# Fitting a Nanobody to an Acidic Loop and Helix on Gluconokinase

The surface of gluconokinase covered by this binder has three neighbouring parts. An acidic loop leads into a short strand, and beside them runs a helix that shows small nonpolar residues along one stretch and charged ones at either end. The target, an enzyme that phosphorylates gluconate, thus offers a nanobody both greasy patches and strong charges. Every structure and every binding outcome described here was computed, not measured, so whether any of these designs truly binds is unknown.

Target sequence, gluconokinase: MSVRIVVMGPSGSGKSTVGAFLAGSLGARFIDGDDLHPRENVRKMAAGVPLDDADRQPWLRVVGEILQSEERIVVACSALRRVYRDVIRGEAPDTFFAELAIDRAVLEERMRLRVDHFMPAALLDSQLQTLESLEADEEGIRVDAAADVRTASALIAAAVGER

Starting nanobody sequence: EVQLVESGGGLVQAGGSLRLSCAASGFTGSIHATTWYRQAPGKEREWVAAILNSGETLYADSVKGRFTISRDNSKNTVYLQMNSLKPEDTAVYYCNVLIRPRRGVFQQYWGQGTQVTVSS

In silico complex, binder last:
């Protein structure tokens, strides 16, 4: 049985940490979706320029292609809008989405305290305004970001196993 | 209509015990997990303990050995037995119930919270 999971949420929600731990517990490959961006996107992000949907389209398609190419895989990807998740599912239809749900106030505080990773408030606002939580018809789970990594991983793994 | 009924909070002296309850009703599907969180004034919500439908239990390090989560499936009720309570356990405690639907996204429900106050 294939296991294809995207761990999603805004920056600072813990996607990569939970995703890597989850992949380890499932014997699955872990990929950080940010590593799949084409060079042009990387340059834009380094310059603080927000990506638009035309920038995202080829990136999201690669995420889906990678998911479909593996039997057991976890990808950390923000996937903030339903239409982005639809692009991924277009390539990998059996993908399960795990949303790390975080309150705006908690996320703002976490971003404010990060010394080595400053994010301007405008970029944080943009991500939160973009966020469309998992919809009722999407295969997935929302886990509160206050859960520690072990618990978030266990909840996601069990939900995938109950499909 | 889904209903969560939390109970068992109150005022207790340090070293004392309380048992919190979270009873779920009115849902369609099956309970995937029940999780307890707590939030003290001015602090972020903190995860405390979880019990999965498999019976697996998980605890935050700060409560391990003192708190026990358990479930009565005949009543769809989860308990949090809190022993050896400390003033730093003072918080509003919330249960969170995740329900596996027939299809689609797992449904999340929160209780309204129950106050636990531990006096020194």
């Amino acid at each position: 049985m294939s296991v294809r999971i995207v761990v999603m949420g805004p920056s600072g929600s813990g996607k990569s940490t939970v995703g890597a731990f989850l992949a380890g517990s499932l014997g699955a490959r872990f990929i950080d979706g940010d590593d799949l961006h084409p060079r042009e996107n990387v340059r834009k992000m380094a310059a603080g320029v927000p990506l638009d949907d035309a920038d995202r389209q080829p990136w999201l398609r690669v995420v889906g292609e990678i998911l479909q190419s593996e039997e057991r895989i976890v990808v950390a990807c923000s996937a903030l809008r339903r239409v982005y998740r639809d692009v991924i599912r277009g390539e990998a239809p059996d993908t399960f989405f795990a949303e790390l749900a975080i309150d705006r106030a908690v996320l703002e505080e976490r971003m404010r305290l990060r010394v080595d990773h400053f994010m301007p408030a405008a970029l944080l606002d943009s991500q939160l305004q973009t966020l469309e939580s998992l919809e009722a018809d999407e295969e997935g789970i929302r886990v509160d970001a206050a859960a520690d990594v072990r618990t978030a991983s266990a909840l996601i793994a069990a939900a995938v196993g109950e499909r | 209509e889904v209903q969560l009924v939390e109970s068992g909070g109150g005022l207790v002296q340090a070293g004392g015990s309380l048992r919190l309850s979270c009873a779920a009703s009115g849902f369609t599907g099956s309970i995937h997990a029940t999780t307890w969180y707590r939030q003290a004034p001015g602090k972020e919500r903190e995860w405390v303990a979880a019990i999965l439908n498999s019976g697996e239990t998980l605890y935050a390090d700060s409560v391990k050995g003192r708190f026990t989560i358990s479930r009565d499936n005949s009543k769809n009720t989860v308990y949090l037995q809190m022993n050896s309570l400390k003033p730093e356990d003072t918080a509003v405690y919330y249960c969170n119930v995740l329900i596996r639907p027939r299809r689609g996204v797992f449904q999340q429900y929160w209780g309204q919270g129950t106050q636990v106050t531990v006096s020194s």

Residues are numbered sequentially along each chain, not by an antibody scheme. On the target, the loop spans Leu134 to Glu139, the strand Gly140 to Asp144, and the helix includes Arg150, Thr151, Ala154, Leu155, Ala158, Ala159 and Glu162. In the starting model, the binder's third loop (CDR3) lay along the acidic loop and strand, while its first and second loops (CDR1 and CDR2) met the helix. Framework residues Glu44 and Arg45 formed salt bridges with the target's Arg110 and with its Asp103 and Asp144. The starting design was the first incumbent, and each trial altered the incumbent of the moment.

## Trial 1: p.Gly104His with p.Val105Gln

Both substitutions fell in CDR3. The backbone of Gly104 hydrogen-bonded to the target's Glu139. Val105 packed against Leu134, Glu135, Ala136 and Gly140, and its backbone paired with Ala136 and Glu138.

Together, p.Gly104His and p.Val105Gln appeared to impair predicted binding to the target by a large margin, and the starting design remained the incumbent. The model did not settle on a reliable arrangement, so no new contacts can be described. Polar glutamine probably suited the nonpolar part of this site less well than valine, but the pair cannot show which substitution did the harm.

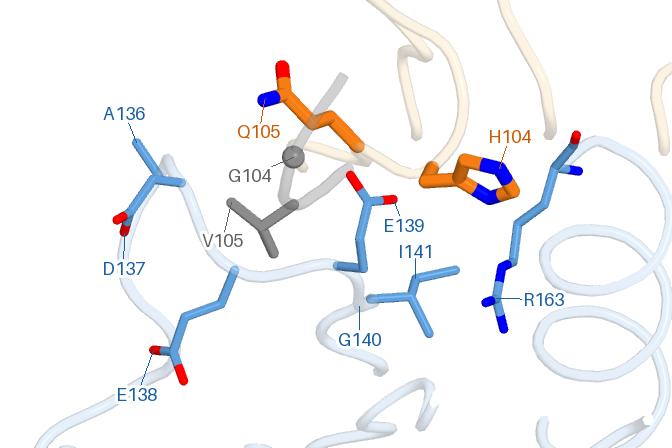
Binder substitutions p.Val105Gln and p.Gly104His laid onto the earlier design's pose, near target residues Ala136, Glu138, Glu139 and Gly140, with old side chains gray, new ones orange and target residues blue. Each close-up shows one of several predicted models, with close polar atoms joined by dashes; the description keeps to bonds found in a majority of the models.

## Trial 2: p.Arg100Asp with p.Gly104Met

Arg100, also in CDR3, hydrogen-bonded through its side chain to the backbone of the target's Glu162 and packed against that residue. Gly104 again supplied its backbone bond to Glu139.

The p.Arg100Asp, p.Gly104Met variant of the binder was predicted to lose affinity, and heavily; the incumbent stood. Once more the model gave no dependable placement for either new residue. Aspartate would bring a negative charge towards the negative Glu162, a likely source of repulsion, though methionine's share in the loss is unresolved.

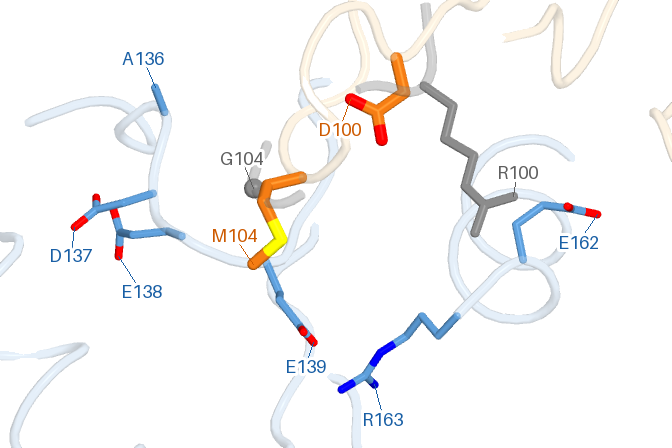
Binder substitutions p.Gly104Met and p.Arg100Asp, near target residues Glu138, Glu139 and Glu162.

## Trial 3: p.Asn53Ser

Asn53 sat in CDR2, where it made only marginal contact with the target's Glu162.

The computed change in binding for p.Asn53Ser was essentially none, and the incumbent was kept. Ser53 did form a hydrogen bond to Glu162, and the binder's Leu58 now packed against Arg150. Since both residues are small and polar, the exchange was perhaps too mild to matter, even with the added contacts.

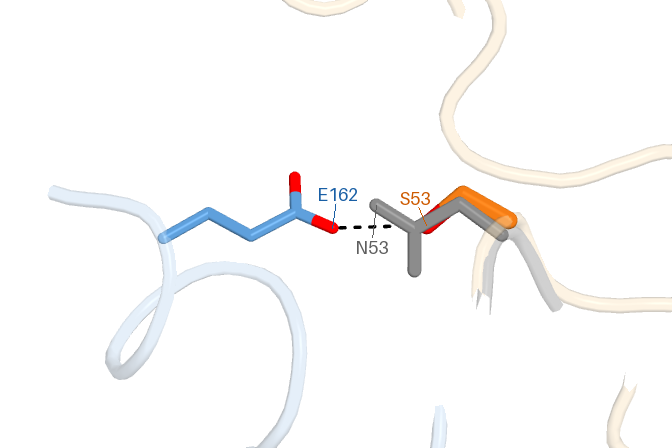
Binder substitution p.Asn53Ser beside target residue Glu162.

## Trial 4: p.Val105Glu

This trial changed Val105 alone. In the incumbent it still packed against the target's Leu134, Glu135, Ala136 and Gly140, with backbone pairing to Ala136 and Glu138.

Carrying p.Val105Glu, the binder was expected to attach to the target much less firmly, so the incumbent did not change. No trustworthy position emerged for Glu105. The probable reason is charge: the substitution set a negative side chain against a loop that already holds Glu135, Asp137, Glu138 and Glu139.

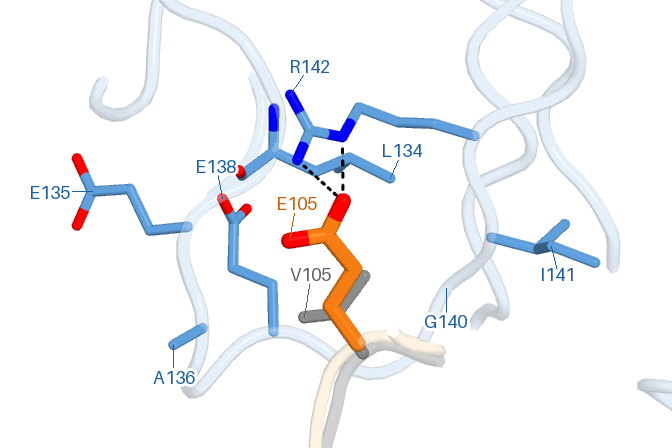
Binder substitution p.Val105Glu, near target residues Leu134, Glu135, Ala136 and Glu138.

## Trial 5: p.His32Lys

His32, in CDR1, did several jobs on the helix. Its side chain hydrogen-bonded to the backbone of Leu155 and to Glu162, and it packed against Ala158 and Ala159.

The p.His32Lys substitution appeared to impair predicted binding to the target severely, leaving the incumbent in place. The contacts of Lys32 could not be modelled with confidence. A positive charge might have been expected to suit Glu162, so charge attraction alone was evidently not enough; lysine lacks the flat ring that histidine laid against the alanines.

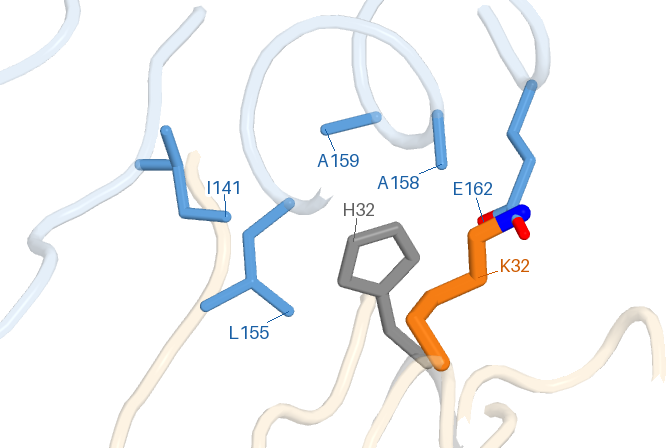
Binder substitution p.His32Lys laid onto the earlier design's pose, near target residues Leu155, Ala158, Ala159 and Glu162.

## Trial 6: p.His32Gln

The same histidine was replaced again, this time by an uncharged polar residue. The contacts at stake were those with Leu155, Ala158, Ala159 and Glu162.

The p.His32Gln variant of the binder was predicted to lose affinity by a large margin, and the incumbent was retained. Here too the model offered no reliable pose. Glutamine can hydrogen-bond but, like lysine, has no ring, which may be why it could not stand in for histidine.

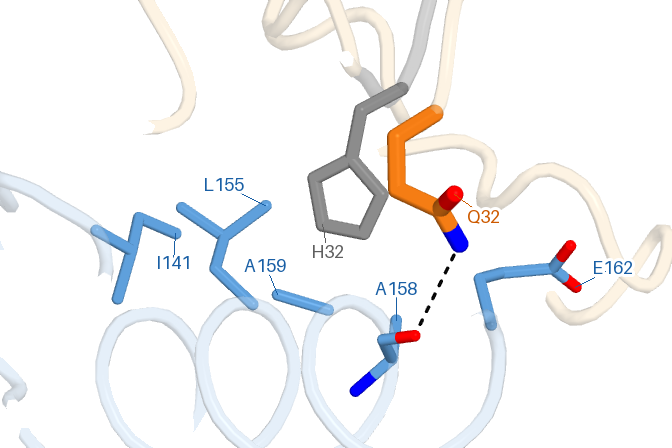
Binder substitution p.His32Gln, near target residues Leu155, Ala158, Ala159 and Glu162.

## Trial 7: p.Val105Ala

Val105 was now shortened rather than charged, with the incumbent's packing against Leu134, Glu135, Ala136 and Gly140 at stake.

The predicted binding change for p.Val105Ala was a plain decrease, and the incumbent stayed. Ala105 kept the backbone pairing with Ala136 and Glu138, but its side chain packed only against Ala136. Elsewhere, the binder's Arg45 lost its salt bridge with Asp103. Alanine was probably too small to fill the space valine had occupied.

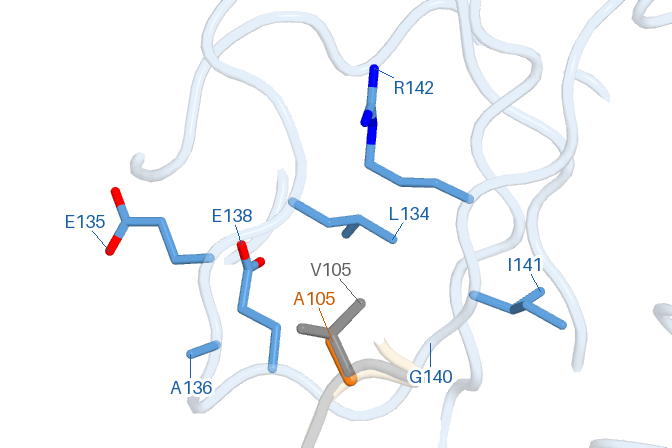
Binder substitution p.Val105Ala, near target residues Leu134, Glu135, Ala136 and Gly140.

## Trial 8: p.His32Val

This substitution put a nonpolar side chain where His32 had both hydrogen-bonded to the target, at Leu155 and Glu162, and packed against Ala158 and Ala159.

Carrying p.His32Val, the binder was predicted to hold the target far less firmly, and the incumbent was unchanged. Val32 packed against Ala158 and Glu162 but made neither hydrogen bond. Leu98 and Val105 gained packing on Ile141, while Tyr37 lost Asp144 and Ala146, and Glu44 lost its packing on Val106. Valine cannot hydrogen-bond through its side chain, a likely part of the cost.

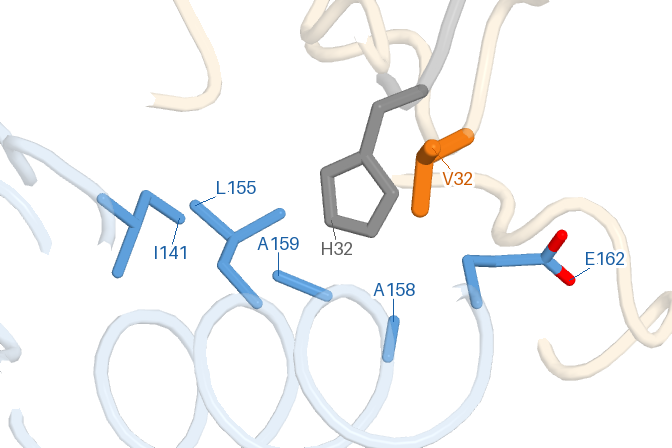
Binder substitution p.His32Val, near target residues Leu155, Ala158, Ala159 and Glu162.

## Trial 9: p.Val105Lys

Lysine brought a positive charge to position 105, facing the acidic loop that valine had met through nonpolar packing.

The p.Val105Lys substitution appeared to impair predicted binding to the target, by a plain margin, and the incumbent held. Yet Lys105 kept the backbone pairing and the packing on Leu134, Glu135 and Ala136, and added a side-chain hydrogen bond to the backbone of Leu134. It lost the packing on Gly140, and Leu58 lost Thr151. The contacts only partly explain the result; placing a charge among nonpolar neighbours may have outweighed the new bond.

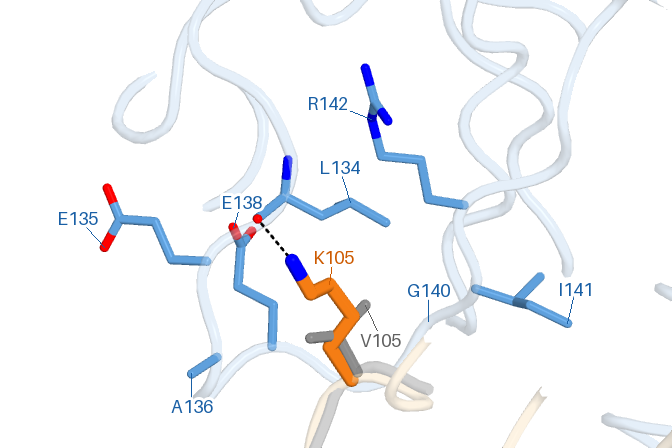
Binder substitution p.Val105Lys, near target residues Leu134, Glu135, Ala136 and Gly140.

## Trial 10: p.Leu98Asn

Leu98, in CDR3, packed against the target's Leu155.

The p.Leu98Asn variant of the binder was predicted to gain affinity, plainly, and became the new incumbent. Asn98 packed against Ile141 and hydrogen-bonded through its side chain to the backbone of Arg142. Ala33 took up packing on Leu155, and the backbone of Phe106 paired with Arg142 as well as Gly140, though Phe106 no longer packed on Phe96. Asparagine's polar side chain could make a bond to the strand that leucine's could not, which probably helped.

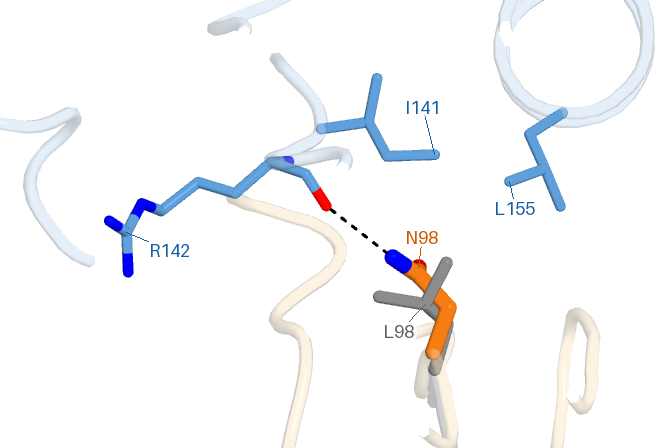
Binder substitution p.Leu98Asn, near target residues Ile141, Arg142 and Leu155.

## Trial 11: p.Glu56Ser with p.Phe106Arg

Glu56, in CDR2, made only slight contact with the target's Ala154. Phe106, in CDR3, packed against Ile141 and Ala159 and paired through its backbone with Gly140 and Arg142.

The computed binding change for p.Glu56Ser with p.Phe106Arg was a large decrease, so the Asn98 design remained the incumbent. Neither new residue could be placed reliably. Arginine's charge was probably a poor match for the nonpolar surface of Ile141 and Ala159, but the two effects were not separated.

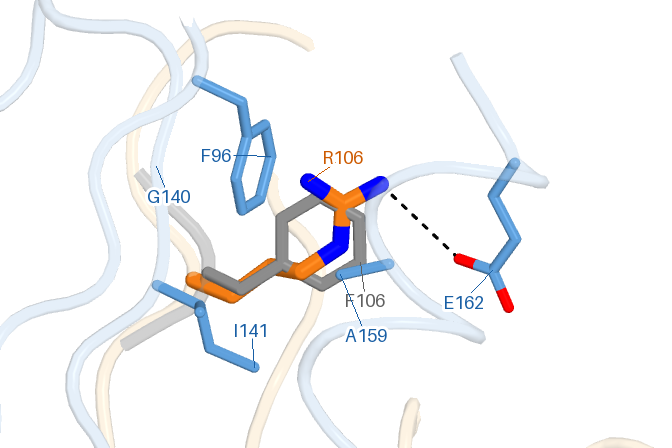
Binder substitution p.Phe106Arg, near target residues Phe96, Gly140, Ile141 and Ala159.

## Trial 12: p.Asn98Ser with p.Phe106Leu

Asn98 contributed its packing on Ile141 and its bond to the backbone of Arg142; Phe106 contributed the contacts just described.

Carrying p.Asn98Ser and p.Phe106Leu, the binder was expected to attach much less firmly, and the incumbent was kept. Ser98 scarcely met Ile141 and lost the bond to Arg142. Leu106 still packed on Ile141 and Ala159 but paired only with Gly140. New bonds from Arg100 and Gln108 did not offset the change. Both replacements were smaller, and leucine is not aromatic, so either may have weakened the fit.

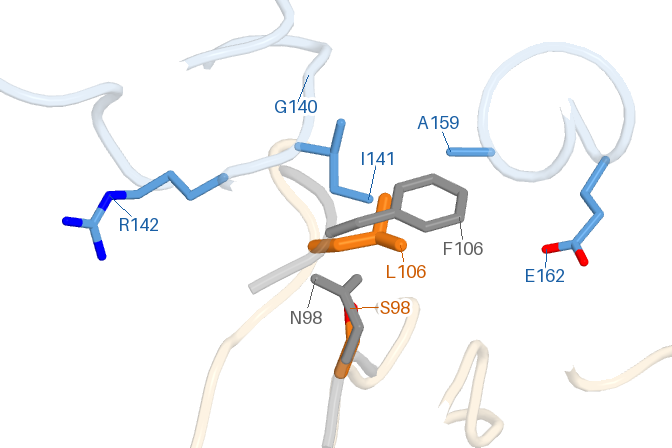
Binder substitutions p.Phe106Leu and p.Asn98Ser, near target residues Gly140, Ile141, Arg142 and Ala159.

## Trial 13: p.Leu58Phe

Leu58, in CDR2, packed against the target's Thr151.

The p.Leu58Phe substitution appeared to impair predicted binding to the target by a large margin, and the incumbent stood. Phe58 itself touched more of the helix, packing on Arg150, Thr151 and Ala154. Other residues paid for it: Ala33 lost Leu155, Tyr37 lost Ala146, and Glu44 lost Val106. The bulky ring may have disturbed the fit around it.

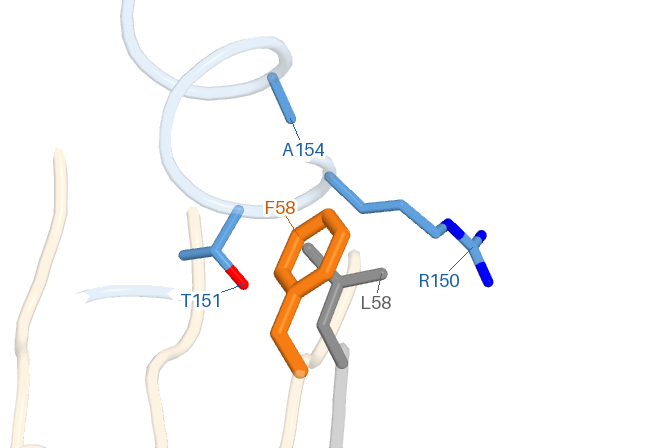
Binder substitution p.Leu58Phe, near target residues Arg150, Thr151 and Ala154.

## Trial 14: p.Gln107Asn

Gln107, in CDR3, hydrogen-bonded to the target's Arg142.

The p.Gln107Asn variant of the binder was predicted to gain affinity, by a plain margin, and became the incumbent. Asn107 kept the bond to Arg142, while Val105 lost its packing on Ala136 and its backbone bond with Glu138. The contacts do not explain the gain.

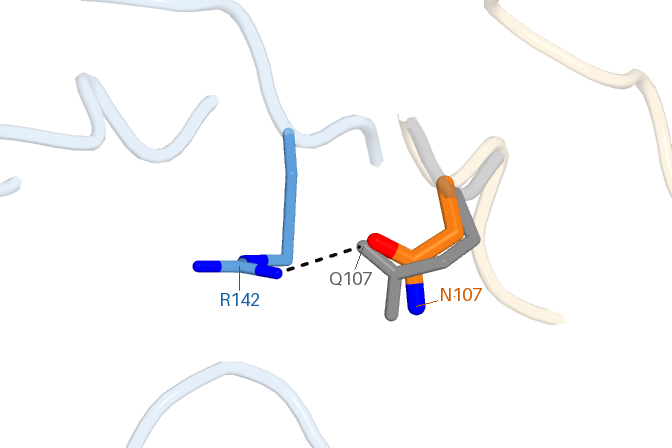
Binder substitution p.Gln107Asn beside target residue Arg142.

## Trial 15: p.Leu58Met with p.Val105Leu

In this incumbent, Leu58 packed against Thr151, and Val105 against Leu134, Glu138, Gly140 and Ile141.

The predicted binding change for p.Leu58Met with p.Val105Leu was a plain increase, and the double variant became the incumbent. Met58 packed on Ala154 as well as Thr151. Leu105 reached Leu134, Glu135, Ala136, Gly140, Ile141 and Arg142, and its backbone paired again with Ala136 and Glu138. Larger nonpolar side chains probably covered more of the surface, but the credit cannot be divided between them.

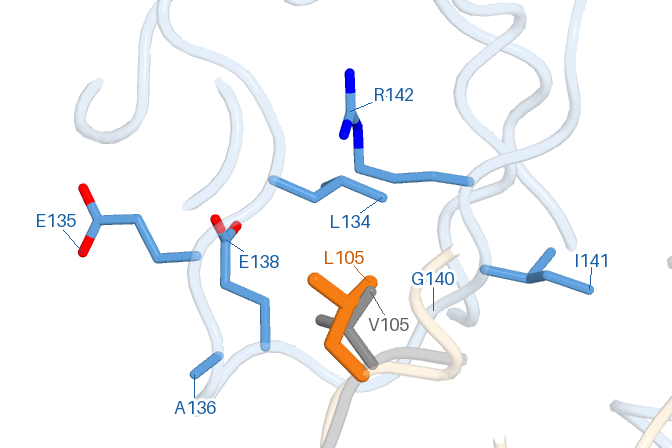
Binder substitution p.Val105Leu, near target residues Leu134, Glu135, Ala136, Gly140 and Ile141.

## Trial 16: p.Leu52Arg

Leu52, in CDR2, packed against the target's Ala154 and Leu155.

Carrying p.Leu52Arg, the binder was predicted to attach far less firmly, and the incumbent was retained. No dependable contacts were found for Arg52. A charged side chain was probably ill suited to this nonpolar pair.

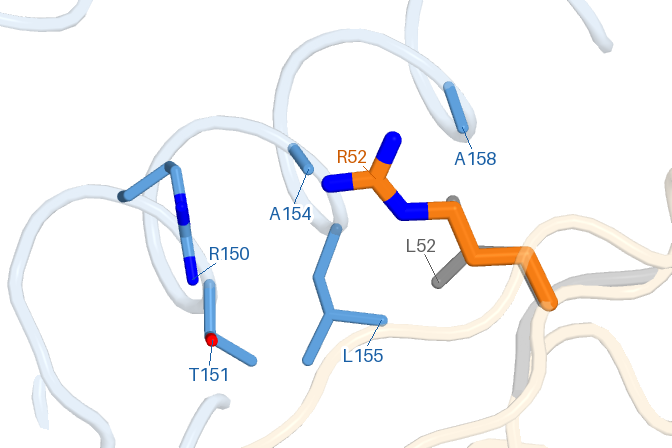
Binder substitution p.Leu52Arg laid onto the earlier design's pose, near target residues Ala154, Leu155 and Ala158.

## The Resulting Design

The best design overall was the double variant from Trial 15. It carried p.Leu58Met, p.Leu98Asn, p.Val105Leu and p.Gln107Asn, and its predicted binding was far better than that of the starting design.

Final nanobody sequence: EVQLVESGGGLVQAGGSLRLSCAASGFTGSIHATTWYRQAPGKEREWVAAILNSGETMYADSVKGRFTISRDNSKNTVYLQMNSLKPEDTAVYYCNVNIRPRRGLFNQYWGQGTQVTVSS

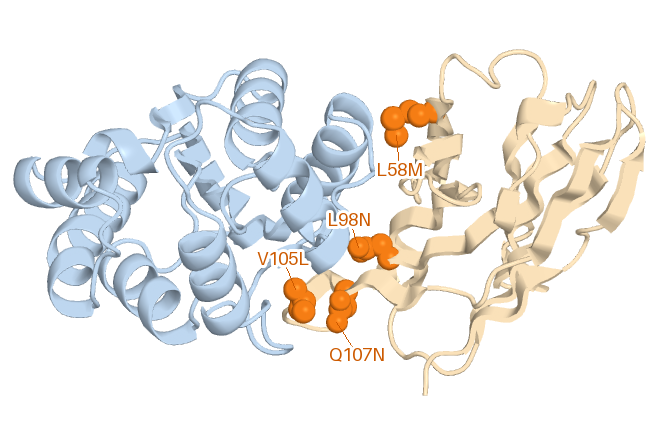
The whole final complex, with gluconokinase pale blue, the nanobody pale orange and the side chains that differ from the start shown as orange spheres.

## What This Target Wants from a Binder

Against the helix, the predictions favor histidine at position 32, which both hydrogen-bonds and packs; lysine, glutamine and valine each fell far short. Position 52 favors a nonpolar side chain facing Ala154 and Leu155, and arginine should be avoided there. At position 58, phenylalanine looked harmful, while methionine is promising but was tried only alongside Leu105. Position 53 tolerated serine.

Against the acidic loop, position 105 favors a nonpolar side chain of sufficient size. Alanine and lysine were worse than valine, and glutamate much worse. Leucine appeared in the best design, but only together with Met58.

Along the strand, asparagine is favored at position 98, where it can bond to the backbone of Arg142, and at position 107, for reasons the contacts leave open. Phe106 seems worth keeping for its nonpolar packing, although both of its replacements were tested in company. The same caution applies to Arg100 beside Glu162 and to Gly104, whose replacements were never tested alone. The salt bridges of Glu44 and Arg45 belong to the modelled interface too, but no trial substituted either residue.